# Changing a minibinder against the thioesterase YigI

The target is the bacterial medium/long-chain acyl-CoA thioesterase YigI.

Target sequence: MTTDLSDFAHGIFKAQPFSMFLGAELTSVGPGSAEIRISNRPEIQQQHGFVHGGVLSYLADNALTFAGGLALGGDALTAEYKINYIKPAVGDVVIARAQATATTRRQAVCQCSIYVASPEGDERLVAVAQGTIVTAGERPAQED

Starting binder: SDEDDVTLEEFRELAKTNKSAAEMVAAAAKRRKADGENLDLEELYYVLMRSRMMRDFFRMVKKRAQQ

A model of the two together, with the target as the first chain:
């Protein structure tokens, strides 16, 4: 992991008002990978005290898109994804780790696993997701 | 604009001297090779510079190299 790529990706992440509102952090990046963390707190919990499924979905969506964008080398959008909620999310920190698993010229198929970490640092898998990330299609301006 | 944009020659130099730039170029080359294309560095430049995100990344790296 190099400092310049991490700094660049962090700058993009901090420009996302929704991520800042949720208190999410981009904690690791590589060419085609991303890790996003969020500290658990009452404001992101559902009525039984678990982390809300919508927060898990946010983490998957954003982590898949970052991993896909880094894999594609460009501006990218989530075309679709599916999430499977596996276990109630109970713990101190929610961690999403995404990786591009197949890349073509215009799309990346990415996988994301979401964990909760205990105070002792033990991680439990609580959700998995897979999605298709596509290029935004931007090109340099044409000259006449 | 020309003032901020990374030129091909600057890209070639950054790909040799900056670890993050080299990683992004290598990742792009690997993706294209998996798709059956063996692109040279100039071809990779045009592929990467079509992306606003990559233009911004290389501008940042260029700017830091001048400090």
């Amino acid at each position: 992991m190099t400092t310049d790529l991490s700094d660049f990706a962090h700058g993009i992440f901090k420009a996302q008002p929704f991520s800042m509102f949720l208190g999410a952090e981009l904690t690791s990046v590589g060419p085609g990978s991303a890790e996003i963390r969020i500290s658990n707190r009452p404001e992101i919990q559902q009525q039984h005290g678990f982390v809300h499924g919508g927060v898990l979905s946010y983490l998957a969506d954003n982590a898949l898109t970052f991993a896909g964008g880094l894999a594609l080398g460009g501006d990218a959008l989530t075309a679709e994804y599916k999430i499977n909620y596996i276990k109630p999310a109970v713990g101190d920190v929610v961690i999403a780790r995404a990786q591009a698993t197949a890349t073509t010229r215009r799309q990346a198929v990415c996988q994301c696993s979401i964990y909760v970490a205990s105070p002792e640092g033990d991680e439990r898998l609580v959700a998995v997701a897979q999605g298709t990330i596509v290029t935004a299609g931007e090109r340099p301006a044409q000259e006449d | 604009s020309d003032e901020d944009d990374v030129t091909l020659e600057e890209f070639r130099e950054l790909a040799k001297t900056n670890k993050s730039a080299a990683e992004m170029v290598a990742a792009a080359a690997k993706r294209r090779k998996a798709d059956g294309e063996n692109l040279d560095l100039e071809e990779l430049y045009y592929v990467l510079m079509r992306s606003r995100m990559m233009r911004d990344f290389f501008r940042m790296v260029k700017k830091r190299a001048q400090q």

Every structure and binding outcome described here is a computational prediction rather than a measurement.

## Trial 1: Asp35Gln

The binder's Asp35, in helix 2, only grazes the target's Arg105. Changing it to glutamine is expected to hurt, and the starting design remains the current lead. The variant cannot be placed reliably on the target. Even at a distance, the aspartate's negative charge may help attract the arginine.

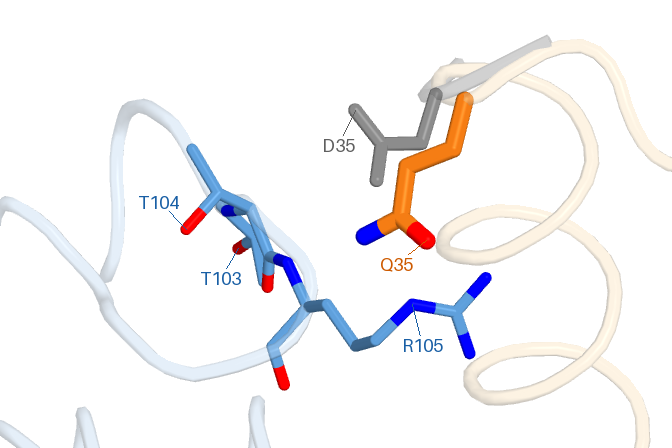
Asp35Gln near the target's Thr103, Thr104 and Arg105, with the old side chain gray, the new one orange and target residues blue. Here and below, any dashes link polar atoms that lie close in one sampled model; a bond that most other predictions lack is treated as absent in the text.

## Trial 2: Asn18Tyr, Arg31Asp and Phe57Gln

The binder's loop residue Asn18 hydrogen-bonds to the target's Asp4. Arg31, in helix 2, bonds to the target backbone at Ala71 and Leu72, while Phe57, in helix 4, rests against the target's Leu5 and Phe8.

Together these changes are expected to reduce affinity greatly, and they are dropped. No dependable binding arrangement emerges. Aspartate cannot donate arginine's hydrogen bonds, and glutamine suits a greasy patch poorly, but the blame cannot be divided.

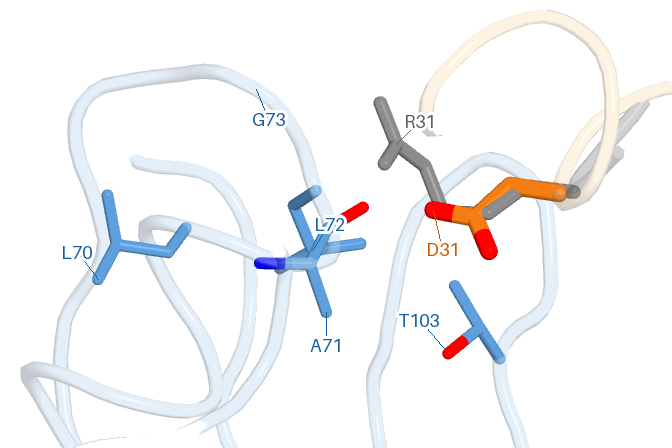
Arg31Asp, overlaid on the earlier design's pose, near the target's Ala71, Leu72 and Thr103.

## Trial 3: Ala27Tyr

Ala27, in the binder's helix 2, scarcely reaches the target's Pro31. The tyrosine variant scores above the starting design and becomes the current lead. Its ring lies against the target's Pro31 and Ala71, probably covering nonpolar surface that a methyl group leaves exposed.

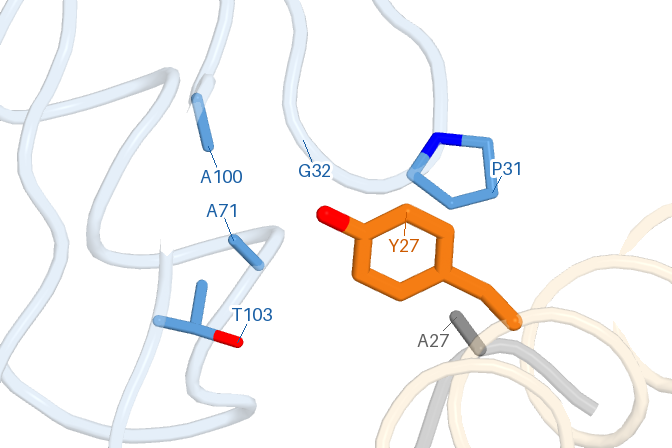
Ala27Tyr beside the target's Pro31 and Ala71.

## Trial 4: Lys19Glu, Ser51Ala and Arg55Trp

The binder's Lys19, in helix 2, now has no lasting target contact. Ser51, in a loop, hydrogen-bonds to the backbone of the target's Gly73, and Arg55, in helix 4, sits near the target's like-charged Arg139.

The combination is expected to enhance affinity, and all three changes join the current lead. Glu19 makes no steady contact, Ala51 nestles against Gly73, and Trp55 lies against Arg139. The binder's Met53 and Met54 also gain backbone hydrogen bonds to Gly73. Less repulsion and a closer fit are plausible reasons, though no change is isolated.

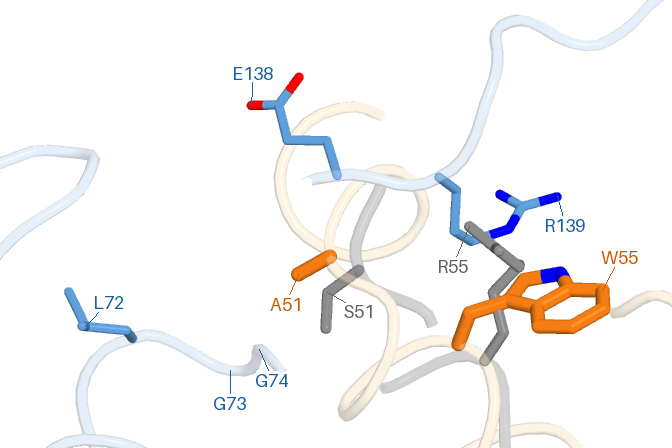
Ser51Ala and Arg55Trp near the target's Gly73 and Arg139.

## Trial 5: Asp56Glu

In helix 4, the binder's Asp56 touches the target's Phe8. Lengthening it to glutamate is expected to hurt, so aspartate stays. Glu56 still touches Phe8, and new salt bridges appear elsewhere, so the contacts do not explain the decline.

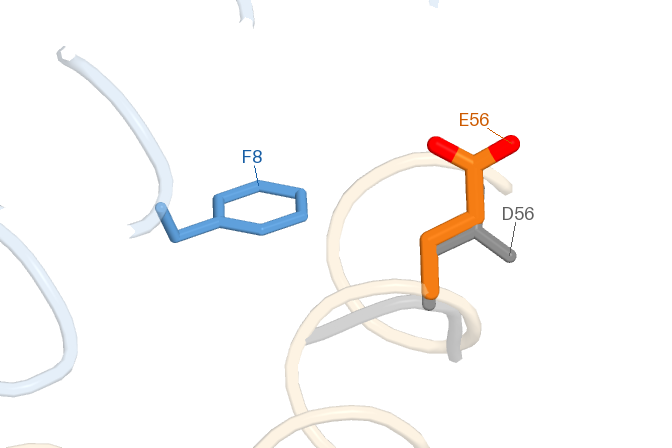
Asp56Glu beside the target's Phe8.

## Trial 6: Tyr27Phe

This change removes the hydroxyl from the binder's Tyr27, which lies against the target's Pro31 and Ala71. The variant scores far below the current lead and is discarded. Phenylalanine keeps both contacts. The hydroxyl therefore seems to matter, although no target partner for it is apparent.

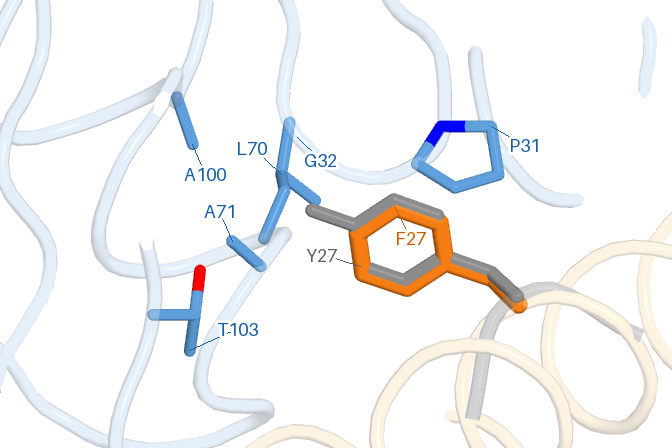
Tyr27Phe next to the target's Pro31 and Ala71.

## Trial 7: Arg52Leu

The binder's Arg52, early in helix 4, lies against the target's Asp75 and Arg139. Leucine here is expected to reduce affinity sharply and is not kept. The variant's placement becomes uncertain, perhaps because a short, greasy side chain suits these charged neighbors poorly.

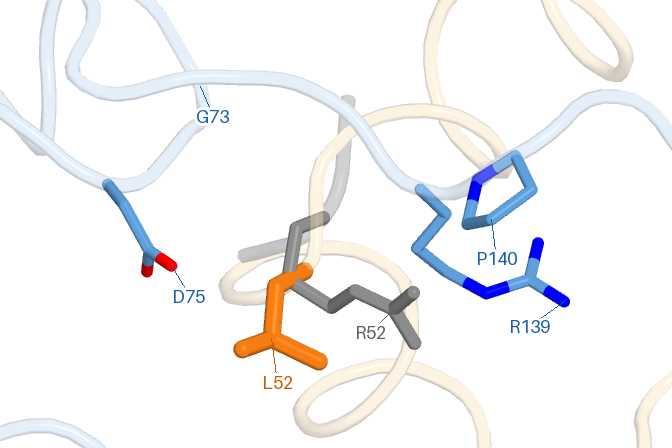
Arg52Leu near the target's Asp75 and Arg139.

## Trial 8: Met60Phe

Met60, in the binder's helix 4, contacts the target's Asp4 and Phe8. Phenylalanine is expected to help, and this variant becomes the current lead. The ring meets the target's Asp7 and Phe8, while the binder's Arg50 gains a salt bridge to the target's Glu138. A rigid aromatic ring probably fits beside Phe8 better than flexible methionine does.

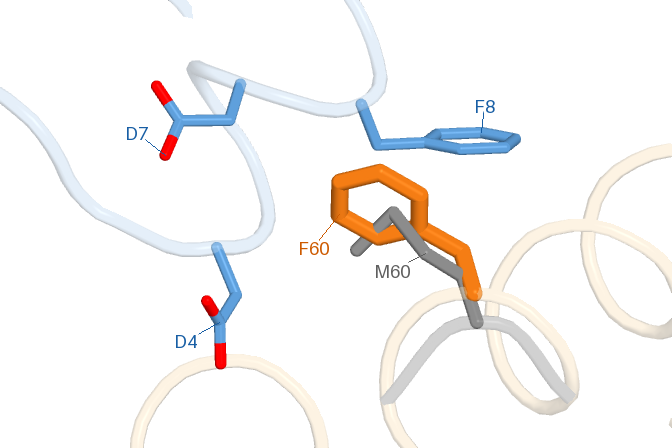
Met60Phe alongside the target's Asp4, Asp7 and Phe8.

## Trial 9: Arg50Gln and Arg52Lys

The binder's Arg50, in helix 3, has that salt bridge and a backbone hydrogen bond to the target's Arg139. Arg52 touches the target's Asp75 and Arg139.

This pair scores below the current lead, so both arginines stay. Gln50 barely reaches the target, and Lys52 retains Arg139 but loses Asp75. Either loss could matter, since glutamine has no charge and lysine lacks arginine's broad tip.

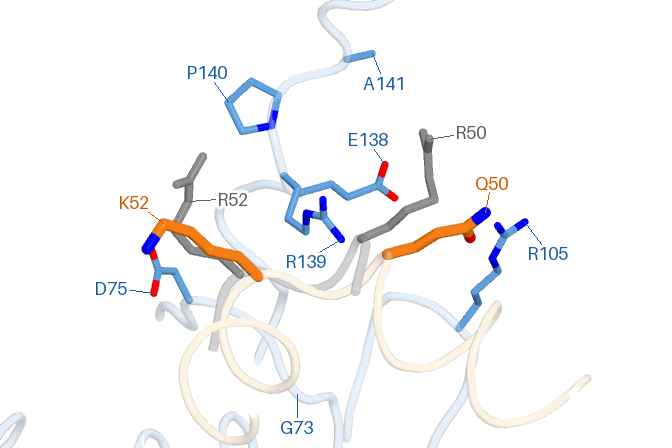
Arg50Gln and Arg52Lys near the target's Asp75, Glu138 and Arg139.

## Trial 10: Tyr27Phe and Ala51Ser

The binder's Tyr27 covers the target's Pro31 and Ala71, and Ala51 touches the target's Gly73. Changing both is expected to hurt badly, and neither change is retained.

Phe27 keeps the ring contacts and Ser51 regains its hydrogen bond to Gly73. However, the binder's Met53 loses its backbone bond to Gly73, and Arg31 loses its bonds to the target's Thr103 and Thr104. Given trial 6, Phe27 could account for the decline, leaving serine's role unclear.

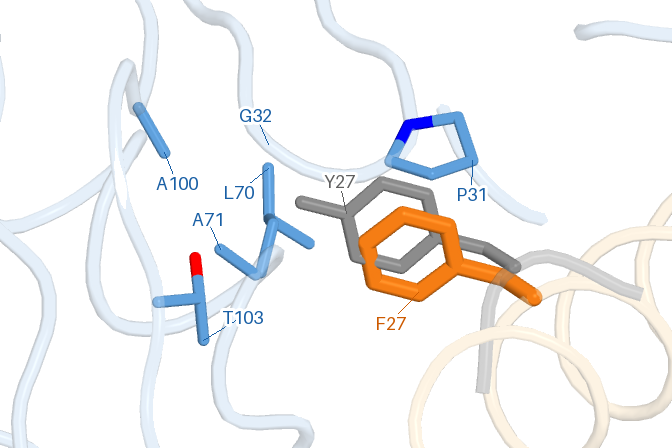
Tyr27Phe near the target's Pro31, Gly32 and Ala71.

## Trial 11: Asp56Glu and Val61Leu

Both positions are in the binder's helix 4, where Asp56 touches the target's Phe8 and Val61 just brushes the target's Asp4. The pair is expected to enhance affinity, giving a new current lead.

Glu56 keeps the Phe8 contact, and the longer Leu61 settles against Asp4. Because Asp56Glu alone was unfavorable, leucine's reach is a tempting explanation. But that earlier test lacked Phe60, so the credit remains uncertain.

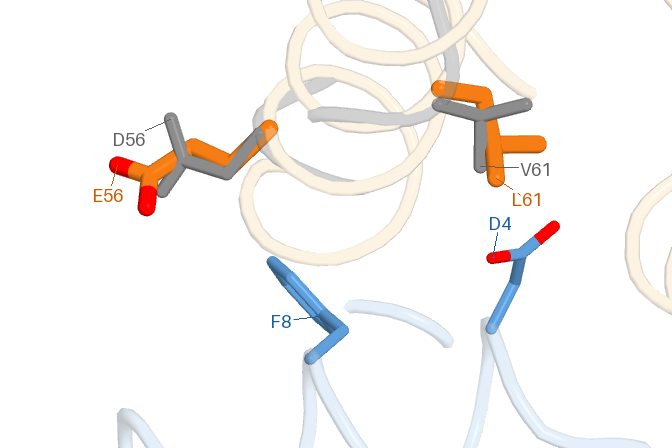
Asp56Glu and Val61Leu beside the target's Asp4 and Phe8.

## Trial 12: Ser20Tyr and Arg31Lys

In helix 2, the binder's Ser20 hydrogen-bonds to the backbone of the target's Leu5. Arg31 bonds to the target's Thr103 and to the backbone of Ala71 and Thr104.

The variant scores far below the current lead and is set aside. It has no convincing docked position. Tyrosine may crowd serine's small space, or lysine may fail to span arginine's several partners.

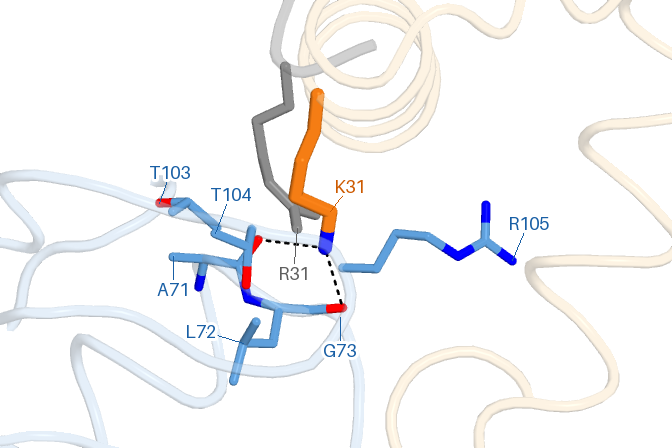
Arg31Lys near the target's Ala71, Thr103 and Thr104.

## Trial 13: Met24Trp

The binder's Met24, in helix 2, sits against the target's Leu5 and Pro31. Tryptophan scores about level with it, so the current lead stands. The larger side chain keeps both contacts, touches the target's Leu70 and hydrogen-bonds to its backbone. Meanwhile the binder's Met54 stops packing against the target's Gly73, so gains and losses may cancel.

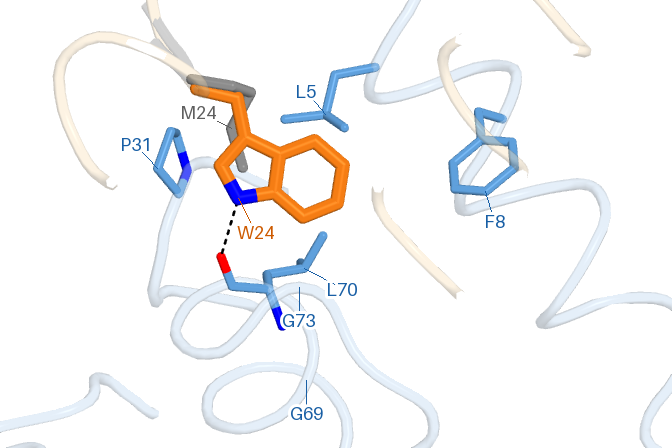
Met24Trp among the target's Leu5, Pro31 and Leu70.

## Trial 14: Arg31Leu and Arg32Met

The binder's Arg31 holds the hydrogen bonds described in trial 12, and its neighbor Arg32 touches the target's like-charged Arg105. A large drop in affinity is expected from replacing both, so they stay.

Leu31 merely touches the target's Thr103, and Met32 makes no lasting contact. Leucine's side chain cannot hydrogen-bond, a loss that probably outweighs any relief from repulsion at position 32.

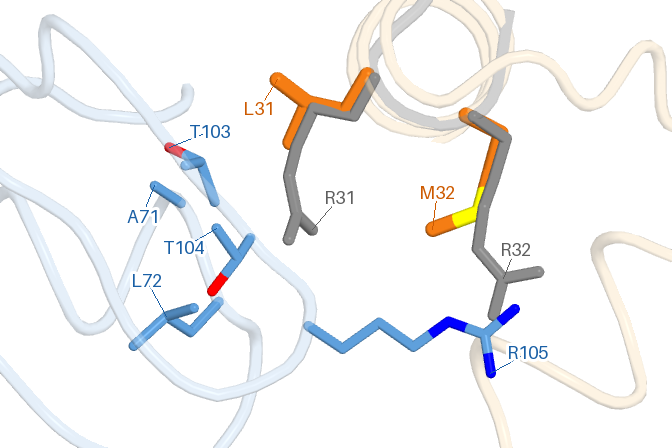
Arg31Leu and Arg32Met near the target's Thr103 and Arg105.

## Trial 15: Asn18Tyr, Arg50Lys and Phe60Tyr

The binder's Asn18 hydrogen-bonds to the target's Asp4, Arg50 pairs with the target's Glu138, and Phe60 touches the target's Asp4, Asp7 and Phe8.

These changes are expected to hurt severely and are not carried forward. The complex is too uncertain to read contacts from. Three contact points change at once, so none can be singled out.

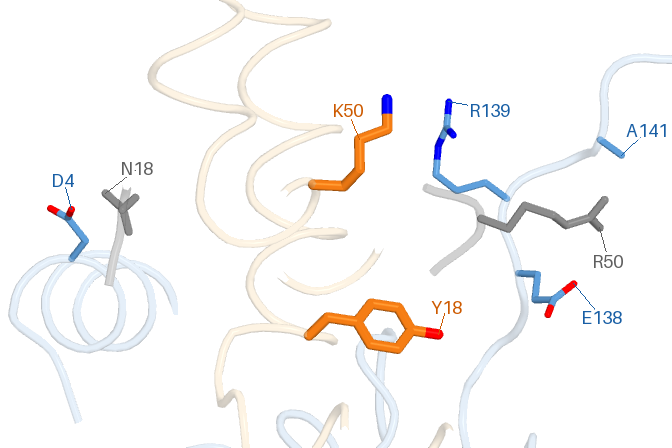
Asn18Tyr and Arg50Lys, overlaid on the earlier design's pose, near the target's Asp4 and Glu138.

## Trial 16: Arg32Gln and Phe60Tyr

The binder's Arg32 lies against the target's Arg105, and Phe60 spans the target's Asp4, Asp7 and Phe8. This variant scores below the current lead, which is retained.

Gln32 has no steady contact, and Tyr60 keeps only Phe8. The added hydroxyl may displace the ring from the aspartates, though losing Arg32 could also contribute.

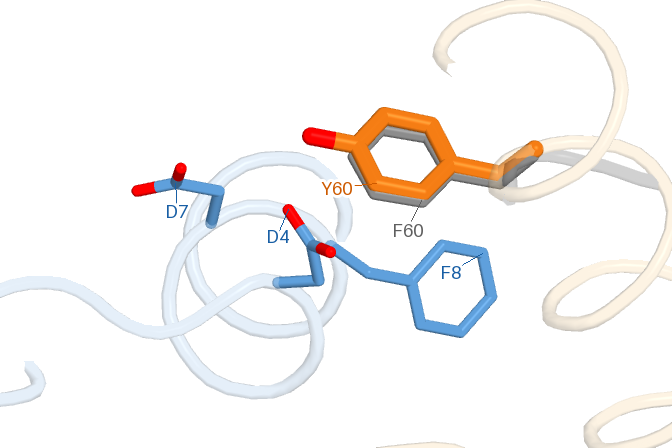
Phe60Tyr next to the target's Asp4, Asp7 and Phe8.

## The final design

The best design comes from trial 11. It carries Lys19Glu, Ala27Tyr, Ser51Ala, Arg55Trp, Asp56Glu, Met60Phe and Val61Leu, scores far above the start, and has a confidently predicted interface.

Final binder: SDEDDVTLEEFRELAKTNESAAEMVAYAAKRRKADGENLDLEELYYVLMRARMMWEFFRFLKKRAQQ

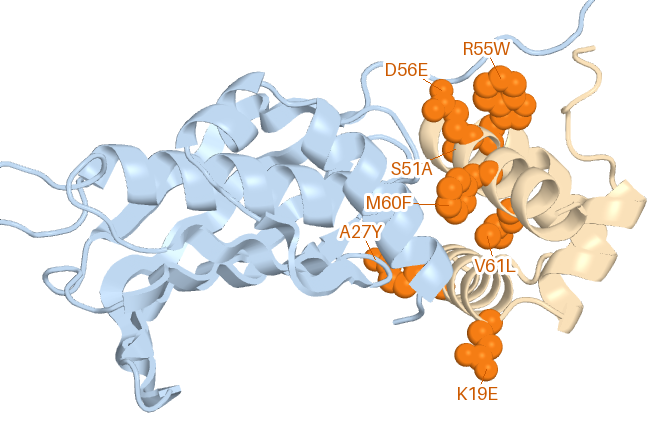
The final complex, with the target pale blue, the binder pale orange and side chains that differ from the start shown as orange spheres.

## What YigI wants from a binder

The predictions favor nonpolar cover over the target's Leu5 and Phe8, supplied by the binder's Met24, Met53, Phe57 and Phe60. Nearby, the binder's Asn18 and Arg64 engage the target's Asp4, and Leu61 packs against it. Over the target's Pro31 and Ala71, they favor tyrosine at binder position 27.

The target's loops appear to need precise polar partners. The binder's Arg31 bonds around Ala71, Thr103 and Thr104, Arg50 pairs with Glu138, and Arg52 lies by Asp75. The best design also places a small Ala51 and the backbone of residues 53 and 54 against the target's Gly73, and Trp55 against the target's Arg139.

The clearest changes to avoid in the binder are Tyr27Phe, Arg52Leu and Asp35Gln, each unfavorable alone. Every variant replacing Asn18, Arg31, Arg32, Arg50 or Phe60 also scores lower, though always alongside other changes. Seemingly conservative swaps deserve caution, and extra contacts alone do not guarantee better predicted affinity.